The archaeal DNA-directed RNA polymerase subunit Rpo11 poses a problem of mixed chemistry. Its helices and strands present a long hydrophobic surface bordered by lysines, carboxylates and histidines, so a binder must cover the greasy side chains without stranding polar groups away from water. Our starting point is a 92-residue minibinder. All structures and binding effects described here are computed, not measured.

Target sequence: MSTQMKVRVLEKGRNLLKLEIENIDPIIFHMMNHHMENEPNVEISGYQIVHPMSNKYVYIIRVRRGTPKKYMIEALEKILKDLKEFKEELMSKVSR

Starting binder sequence: MSEIKKLIDKVLDSENPEEVVVEEFKKESGSEDVEIDFDKGEVSPEVLELGGVLLALAILTVFFLKGKLSAETFEDRLESLEELRDVFIEEN

Predicted complex (target, then binder):
């Protein structure tokens, strides 16, 4: 409840996006990187912790073609779909 | 679609769900070293980096079974993810 996610754009270019993200579960970054590894136009996708005590991360994506924005939206929509399906399957089986 | 359902079934039907997750990690990573604390609901970043998305979901399933992940916490994660997506949509 008191740990709300915060996002700042640190750098934005035609082919590059660099974000500072605070209070996010690192499993989300893992799912994003896994998605991006399957995208041939994504040259770089990665994150690193900046402040261990503040749960603050920097995420970087660079692409050969298209825009980082498009790939980020596609990845996040896929992750949301998978996590919602996971939640529904898990809840239906546990609640019985 | 069916891969997630199969994963949840495999974990929930097992007499030892933790062992199922550990064995999947060893298969995917080739590593014998597993740094997952099911009792605390903690997993090292190295395990997440070596595993795939299905392994991450299997870990979450076991965390949920042991009471280390609640439905409320999971909803908070979904909301955070939607907020992150909205940053890109509202950029224009």

At the outset, binder helix 1 lies against target F86, E89 and K93, while helices 3 and 4 cover target I27, H30 and H34. Binder helix 5 runs from target M91 past L83 and L76 to M5 and V7. Each design mutates the incumbent, the best binder so far, and its mutations are carried forward only if it takes the incumbent's place.

## Design 1

With D to Q at position 9, predicted affinity seems about the same as that of the starting binder, which remains the incumbent. In helix 1, D9 forms a salt bridge with target K93, and Q9 substitutes a hydrogen bond. A neutral partner apparently serves this lysine about as well as a charged one.

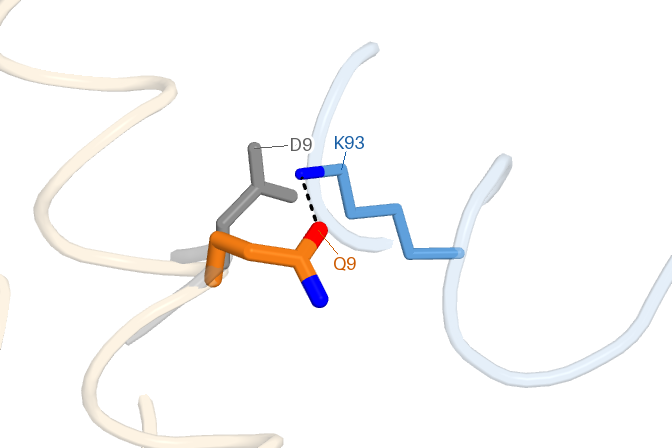
D to Q at position 9 beside target K93, with the old side chain gray, the new one orange and the target blue. These views use one predicted model apiece and draw its polar contacts as dashes; some don't hold up in repeat predictions, and the text doesn't count them.

## Design 2

Introducing G to S at position 52 is predicted to raise binding, giving a new incumbent. This loop residue grazes target H34 as glycine and target H30 as serine. Such faint contacts do not explain the gain, though serine may help by restricting a flexible backbone.

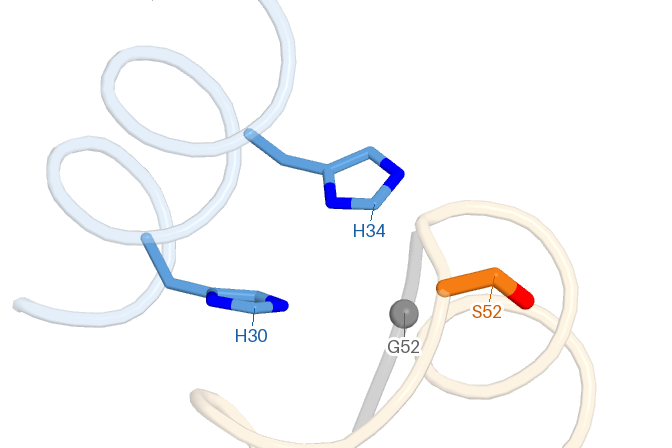
G to S at position 52, with target H30 and H34.

## Design 3

The design with I to H at position 4 and E to N at position 49 is a worse predicted binder than the incumbent. Binder I4 rests on target F86, whereas H4 only brushes target E85, and binder I8 loses its packing on target E89 and L90. Position 49, in helix 3, stays peripheral. Loosened helix 1 packing is the likelier cause, although neither mutation is tested alone.

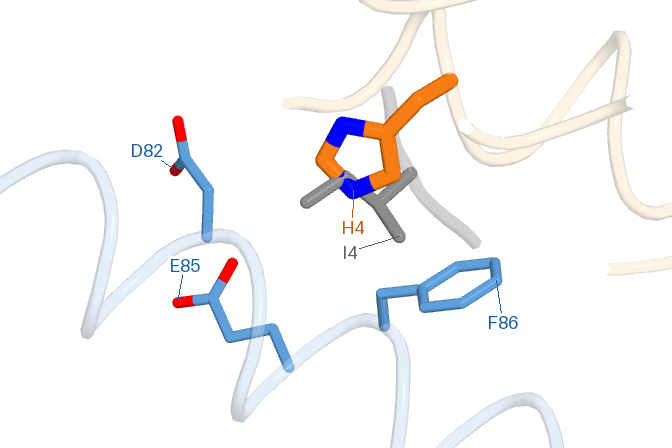
I to H at position 4, with target D82, E85 and F86.

## Design 4

Set against the incumbent, V to K at position 53 with R to L at position 77 gives inferior computed binding. In helix 4, position 53 trades packing on target M31 and H34 for a salt bridge to target D82. Binder L77 reaches target I27, I28 and L83, where the incumbent's arginine has no consistent partner. Meanwhile, binder L60 and A71 lose target F86 and M91, respectively. The new contacts apparently fail to repay the lost packing.

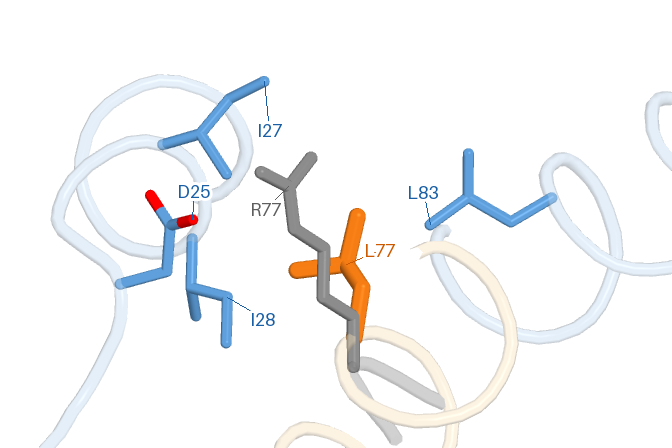
R to L at position 77, with target D25, I27, I28 and L83.

## Design 5

Predicted affinity after G to E at position 51 and L to Y at position 78 stands far below the incumbent's. Beforehand, loop residue G51 skims target H30, and L78 in helix 5 lies against target L83 and K84. The mutant cannot be placed reliably, so crowding by either larger side chain is only a guess.

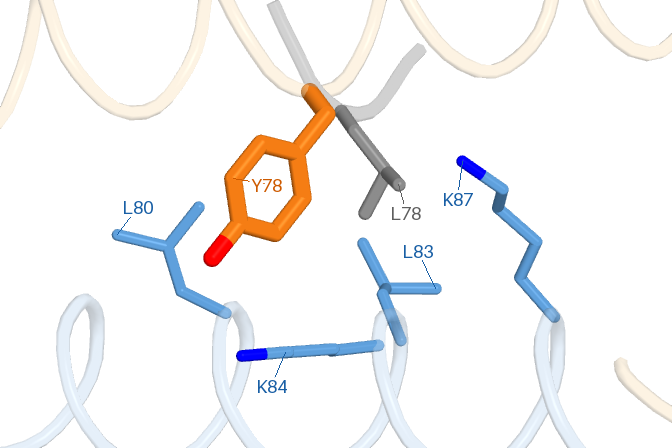
L to Y at position 78, with target L80, L83, K84 and K87.

## Design 6

The binder bearing F to Y at position 88 and E to L at position 90 is predicted to engage the target more tightly, and becomes the incumbent. The end of helix 5 rearranges. Binder F88 sits among target L17, L19, M72, I73 and L76, but the more polar Y88 lies on target V7. Unlike the disengaged glutamate, binder L90 meets target I73 and makes a backbone hydrogen bond with K69, while binder I89 gains target K69 and M72. The benefit may come from this repacking as a whole.

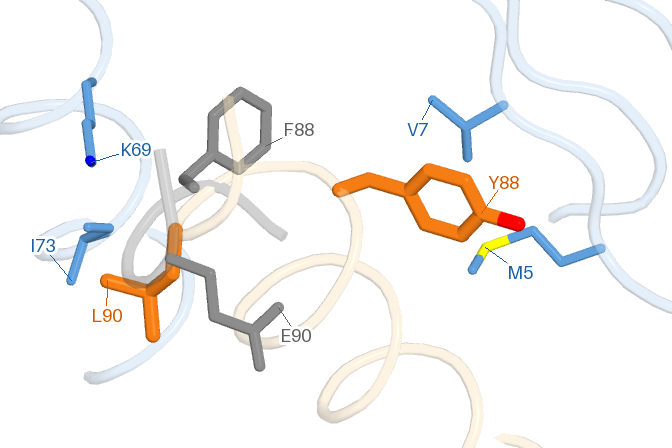
F to Y at position 88 and E to L at position 90, with target M5, V7, K69 and I73 and the old binder overlaid on the new pose.

## Design 7

With I to V at position 4 and F to Y at position 74, predicted affinity appears far lower than the incumbent's. Binder I4 and F74 both touch target F86, and F74, in helix 5, also meets target L83 and K87. No dependable pose emerges. Burying tyrosine's hydroxyl could be costly, but the shortened position 4 may contribute too.

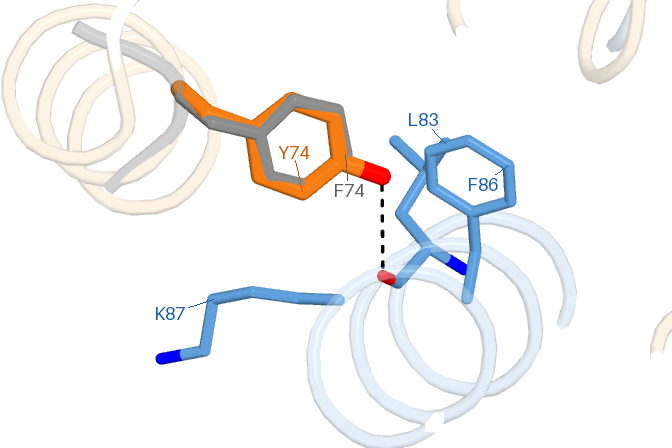
F to Y at position 74, with target L83, F86 and K87.

## Design 8

Introducing F to L at position 74 and L to F at position 84 leaves predicted binding about unchanged, so the incumbent stays. Binder L74 keeps only target K87. Farther along helix 5, F84 retains target M5, V7 and L76 and adds L19, I21, I24 and M72. A loss and a gain may cancel, or both mutations may matter little.

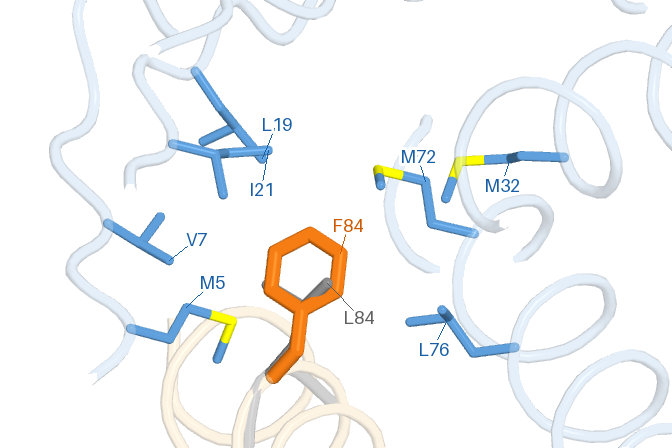
L to F at position 84, with target M5, V7, L19, I21, M32, M72 and L76.

## Design 9

The design with I to Y at position 8 and F to Y at position 74 is a far worse predicted binder than the incumbent. Binder I8 fits against target F86, E89 and L90, where a ring might be too bulky. There is no trustworthy complex to inspect, but the recurrence of binder Y74 casts suspicion on it.

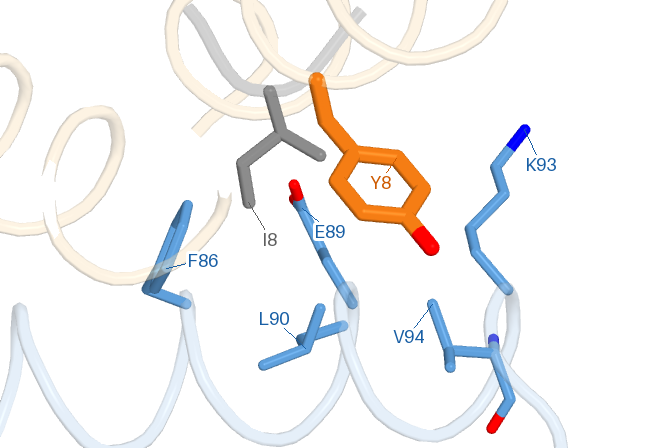
I to Y at position 8, with target F86, E89, L90, K93 and V94.

## Design 10

Compared with the incumbent, F to Y at position 74 with E to Q at position 82 gives far inferior computed binding. Binder E82 lies on target L80 and forms a salt bridge with K84, which glutamine cannot reproduce. Again the pose is unresolved. Binder Y74 now accompanies large losses with three different companions, suggesting that its hydroxyl suits this hydrophobic patch poorly.

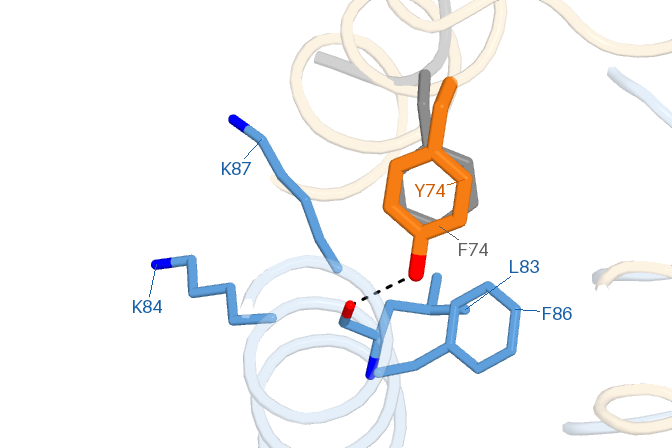
F to Y at position 74, with target L83, K84, F86 and K87.

## Design 11

Modelled affinity after S to Y at position 52, E to D at position 82 and L to F at position 84 falls far below the incumbent's. No reliable structure shows why. Since binder F84 is tolerated in design 8, likelier causes are tyrosine's bulk near target H30 or aspartate's shorter reach toward target K84.

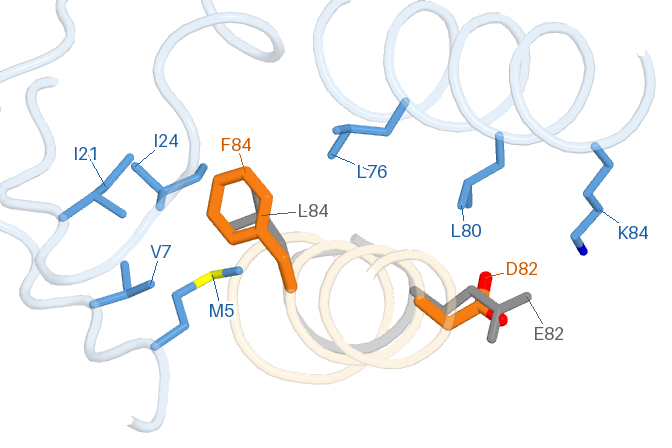
L to F at position 84 and E to D at position 82, with target M5, V7, I21, I24, L76, L80 and K84.

## Design 12

The binder bearing K to S at position 5 and E to N at position 91 is expected to hold the target more tightly, and takes over as incumbent. Binder K5 touches target E89 but puts positive charge near target K93. Serine removes that repulsion and hydrogen-bonds to both, while binder I8 gains packing on target K93. Loop position 91 has no lasting contact either way, so the contacts point to position 5 without proving it responsible.

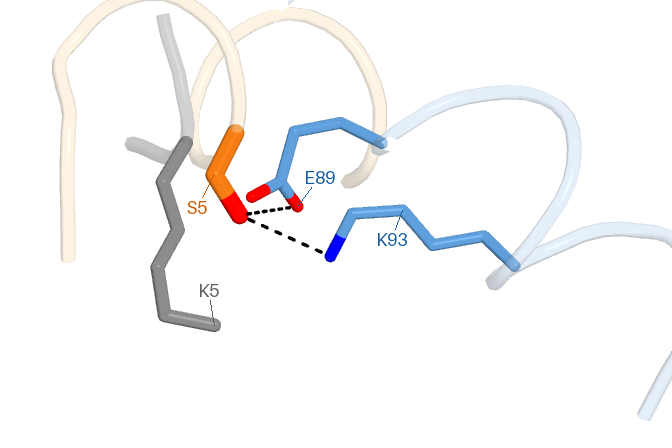
K to S at position 5, with target E89 and K93.

## Design 13

With A to I at position 56 and L to V at position 81, predicted affinity is higher, and both mutations are kept. In helix 4, I56 offers a larger nonpolar side chain to the same partner, target I27. In helix 5, V81 keeps target I28 and L80 and adds L76 and I79, perhaps because a smaller residue lets the helix settle closer. Binder L48 and G51 also gain backbone hydrogen bonds to target H34.

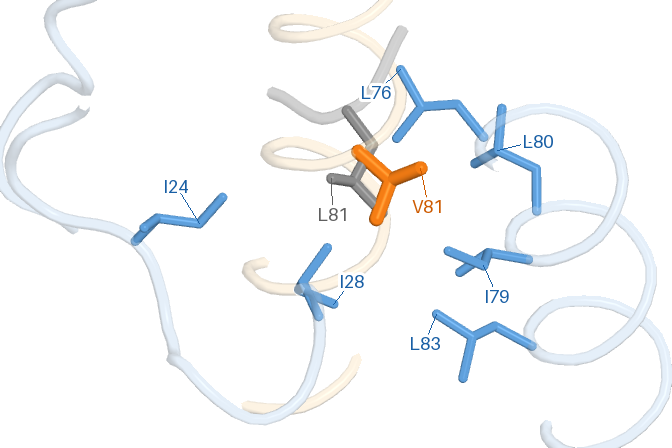
L to V at position 81, with target I24, I28, L76, I79, L80 and L83.

## Design 14

Introducing F to L at position 74, L to I at position 78 and R to L at position 85 raises predicted binding, making this the incumbent. Binder L74 gives up target L83 but keeps F86 and K87, and binder I78 adds target K87 to L83 and K84. Binder L85 covers target I73 as well as L76, replacing a charge beside nonpolar surface. Together, these aliphatic side chains seem to fit helix 5 better to the target.

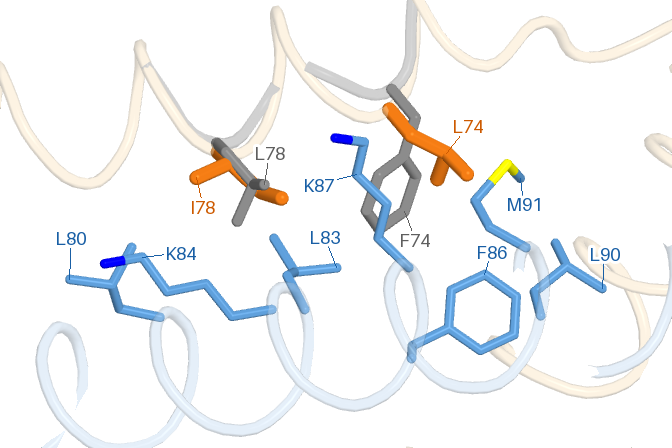
L to I at position 78 and F to L at position 74, with target L80, L83, K84, F86, K87, L90 and M91.

## Design 15

The design with P to Q at position 45 is about as good a predicted binder as the incumbent, and is not adopted. Either residue, in helix 3, only grazes target H30 and Y47, so this position probably contributes little.

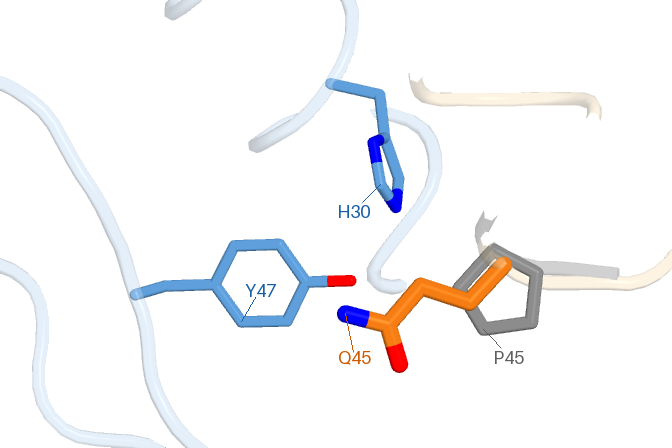
P to Q at position 45, with target H30 and Y47.

## Design 16

Set against the incumbent, G to Y at position 51 shows inferior modelled binding. The backbone hydrogen bond to target H34 survives, so the contacts leave the loss unexplained. The loop may need a conformation that glycine adopts more easily, which would also fit design 5.

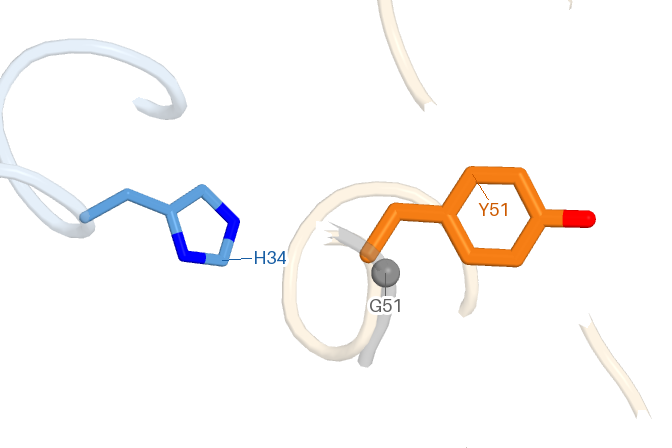
G to Y at position 51, with target H34.

## Design 17

Predicted affinity after L to A at position 48, E to Q at position 72 and L to E at position 84 stands far below the incumbent's. Binder L48 leans on target H30, binder E72 has no stable partner, and binder L84 nestles among target M5, I21 and L76. The mutant's placement is uncertain, but burying a carboxylate at 84 is a plausible penalty, possibly compounded by trimming position 48.

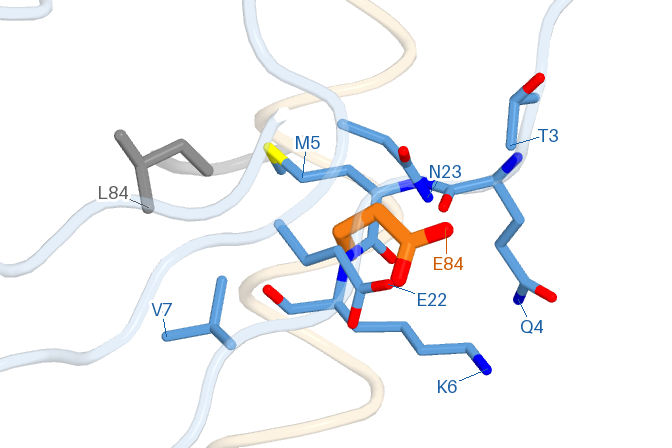
L to E at position 84, overlaid on the earlier design's pose, with target T3, Q4, M5, K6, V7, E22 and N23.

## Design 18

The binder bearing D to E at position 76, L to F at position 84 and L to R at position 85 is predicted to bind about as tightly as the incumbent, which stays. Position 76 loses a glancing contact with target S2. Binder F84 again reaches widely, adding target V7, L19, I24, M32 and M72, while binder R85 swaps target I73 for L80. Binder R77 loses packing on target D25 and I27, so gains and losses may offset.

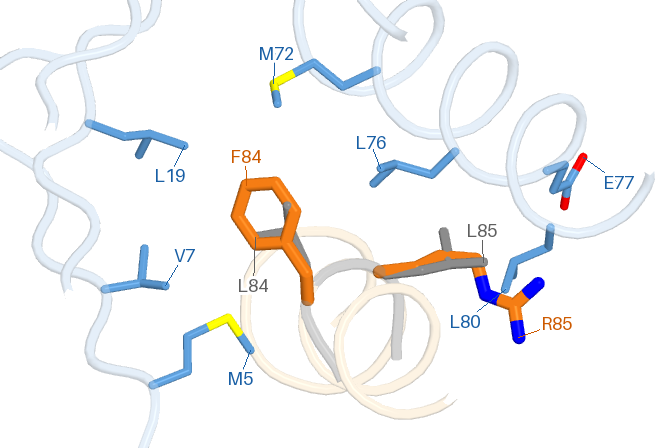
L to F at position 84 and L to R at position 85, with target M5, V7, L19, M72, L76, E77 and L80.

## Design 19

With A to L at position 71 and L to D at position 84, computed affinity appears far lower than the incumbent's. The binder shifts: position 71 moves from target M91 to F86 and K87, and position 84 leaves target M5, I21 and L76 for V7. Binder S2 and I4 also lose target E85. As in design 17, a carboxylate probably suits the hydrophobic pocket poorly, though added bulk at 71 could also displace the helix.

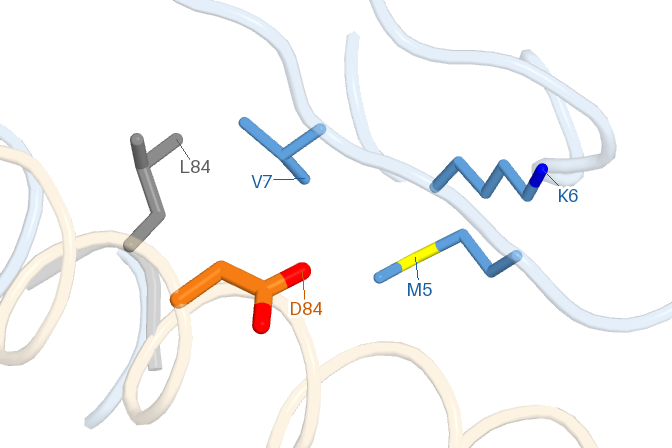
L to D at position 84, with target M5, K6 and V7 and the old binder overlaid on the new pose.

## What the predictions favor

The best binder overall is design 14, with far better predicted binding than the start. It accumulates the mutations of designs 2, 6, 12, 13 and 14.

Final binder sequence: MSEISKLIDKVLDSENPEEVVVEEFKKESGSEDVEIDFDKGEVSPEVLELGSVLLILAILTVFFLKGKLSAETLEDRIESVEELLDVYILNN

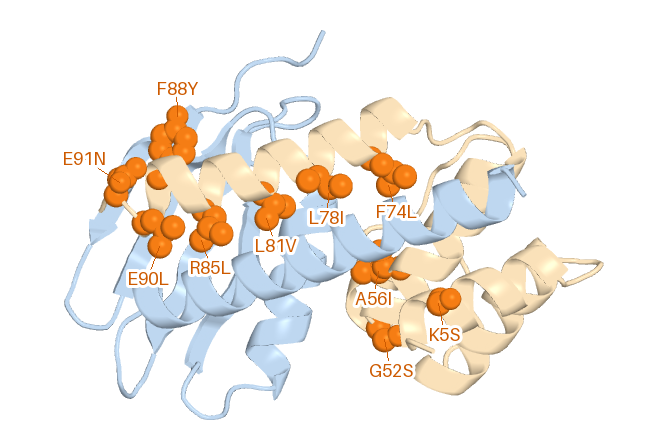
The final complex, with the target pale blue, the binder pale orange and side chains that differ from the start as orange spheres.

The predictions favor a continuous, mostly aliphatic face on binder helix 5: L74, I78, V81, L84 and L85, extended by Y88, I89 and L90. Position 74 accommodates leucine or phenylalanine, as does 84, where the ring's wider reach brings no evident advantage. Hydrophobic binder residues I4, I8, I56, L57, L60 and F64 complete the cover over target I27, F86 and L90.

At the rim, the favored binder offers a small hydrogen-bonding residue at 5 and aspartate or glutamine at 9 to target K93. Binder E75, R77 and E82 pair with target K87, D25 and K84, respectively, though none is tested alone. The loop beside the target histidines does best with glycine at 51 and serine at 52.

The predictions argue against tyrosine at 51 and, from repeated losses in combination, against tyrosine at 74 or an acid at 84. More tentatively, they discourage histidine at 4, lysine at 5 or 53, and tyrosine at 8, 52 or 78. In these models, the target prefers closely fitting nonpolar side chains along the middle of the site, with complementary polar groups at its edges.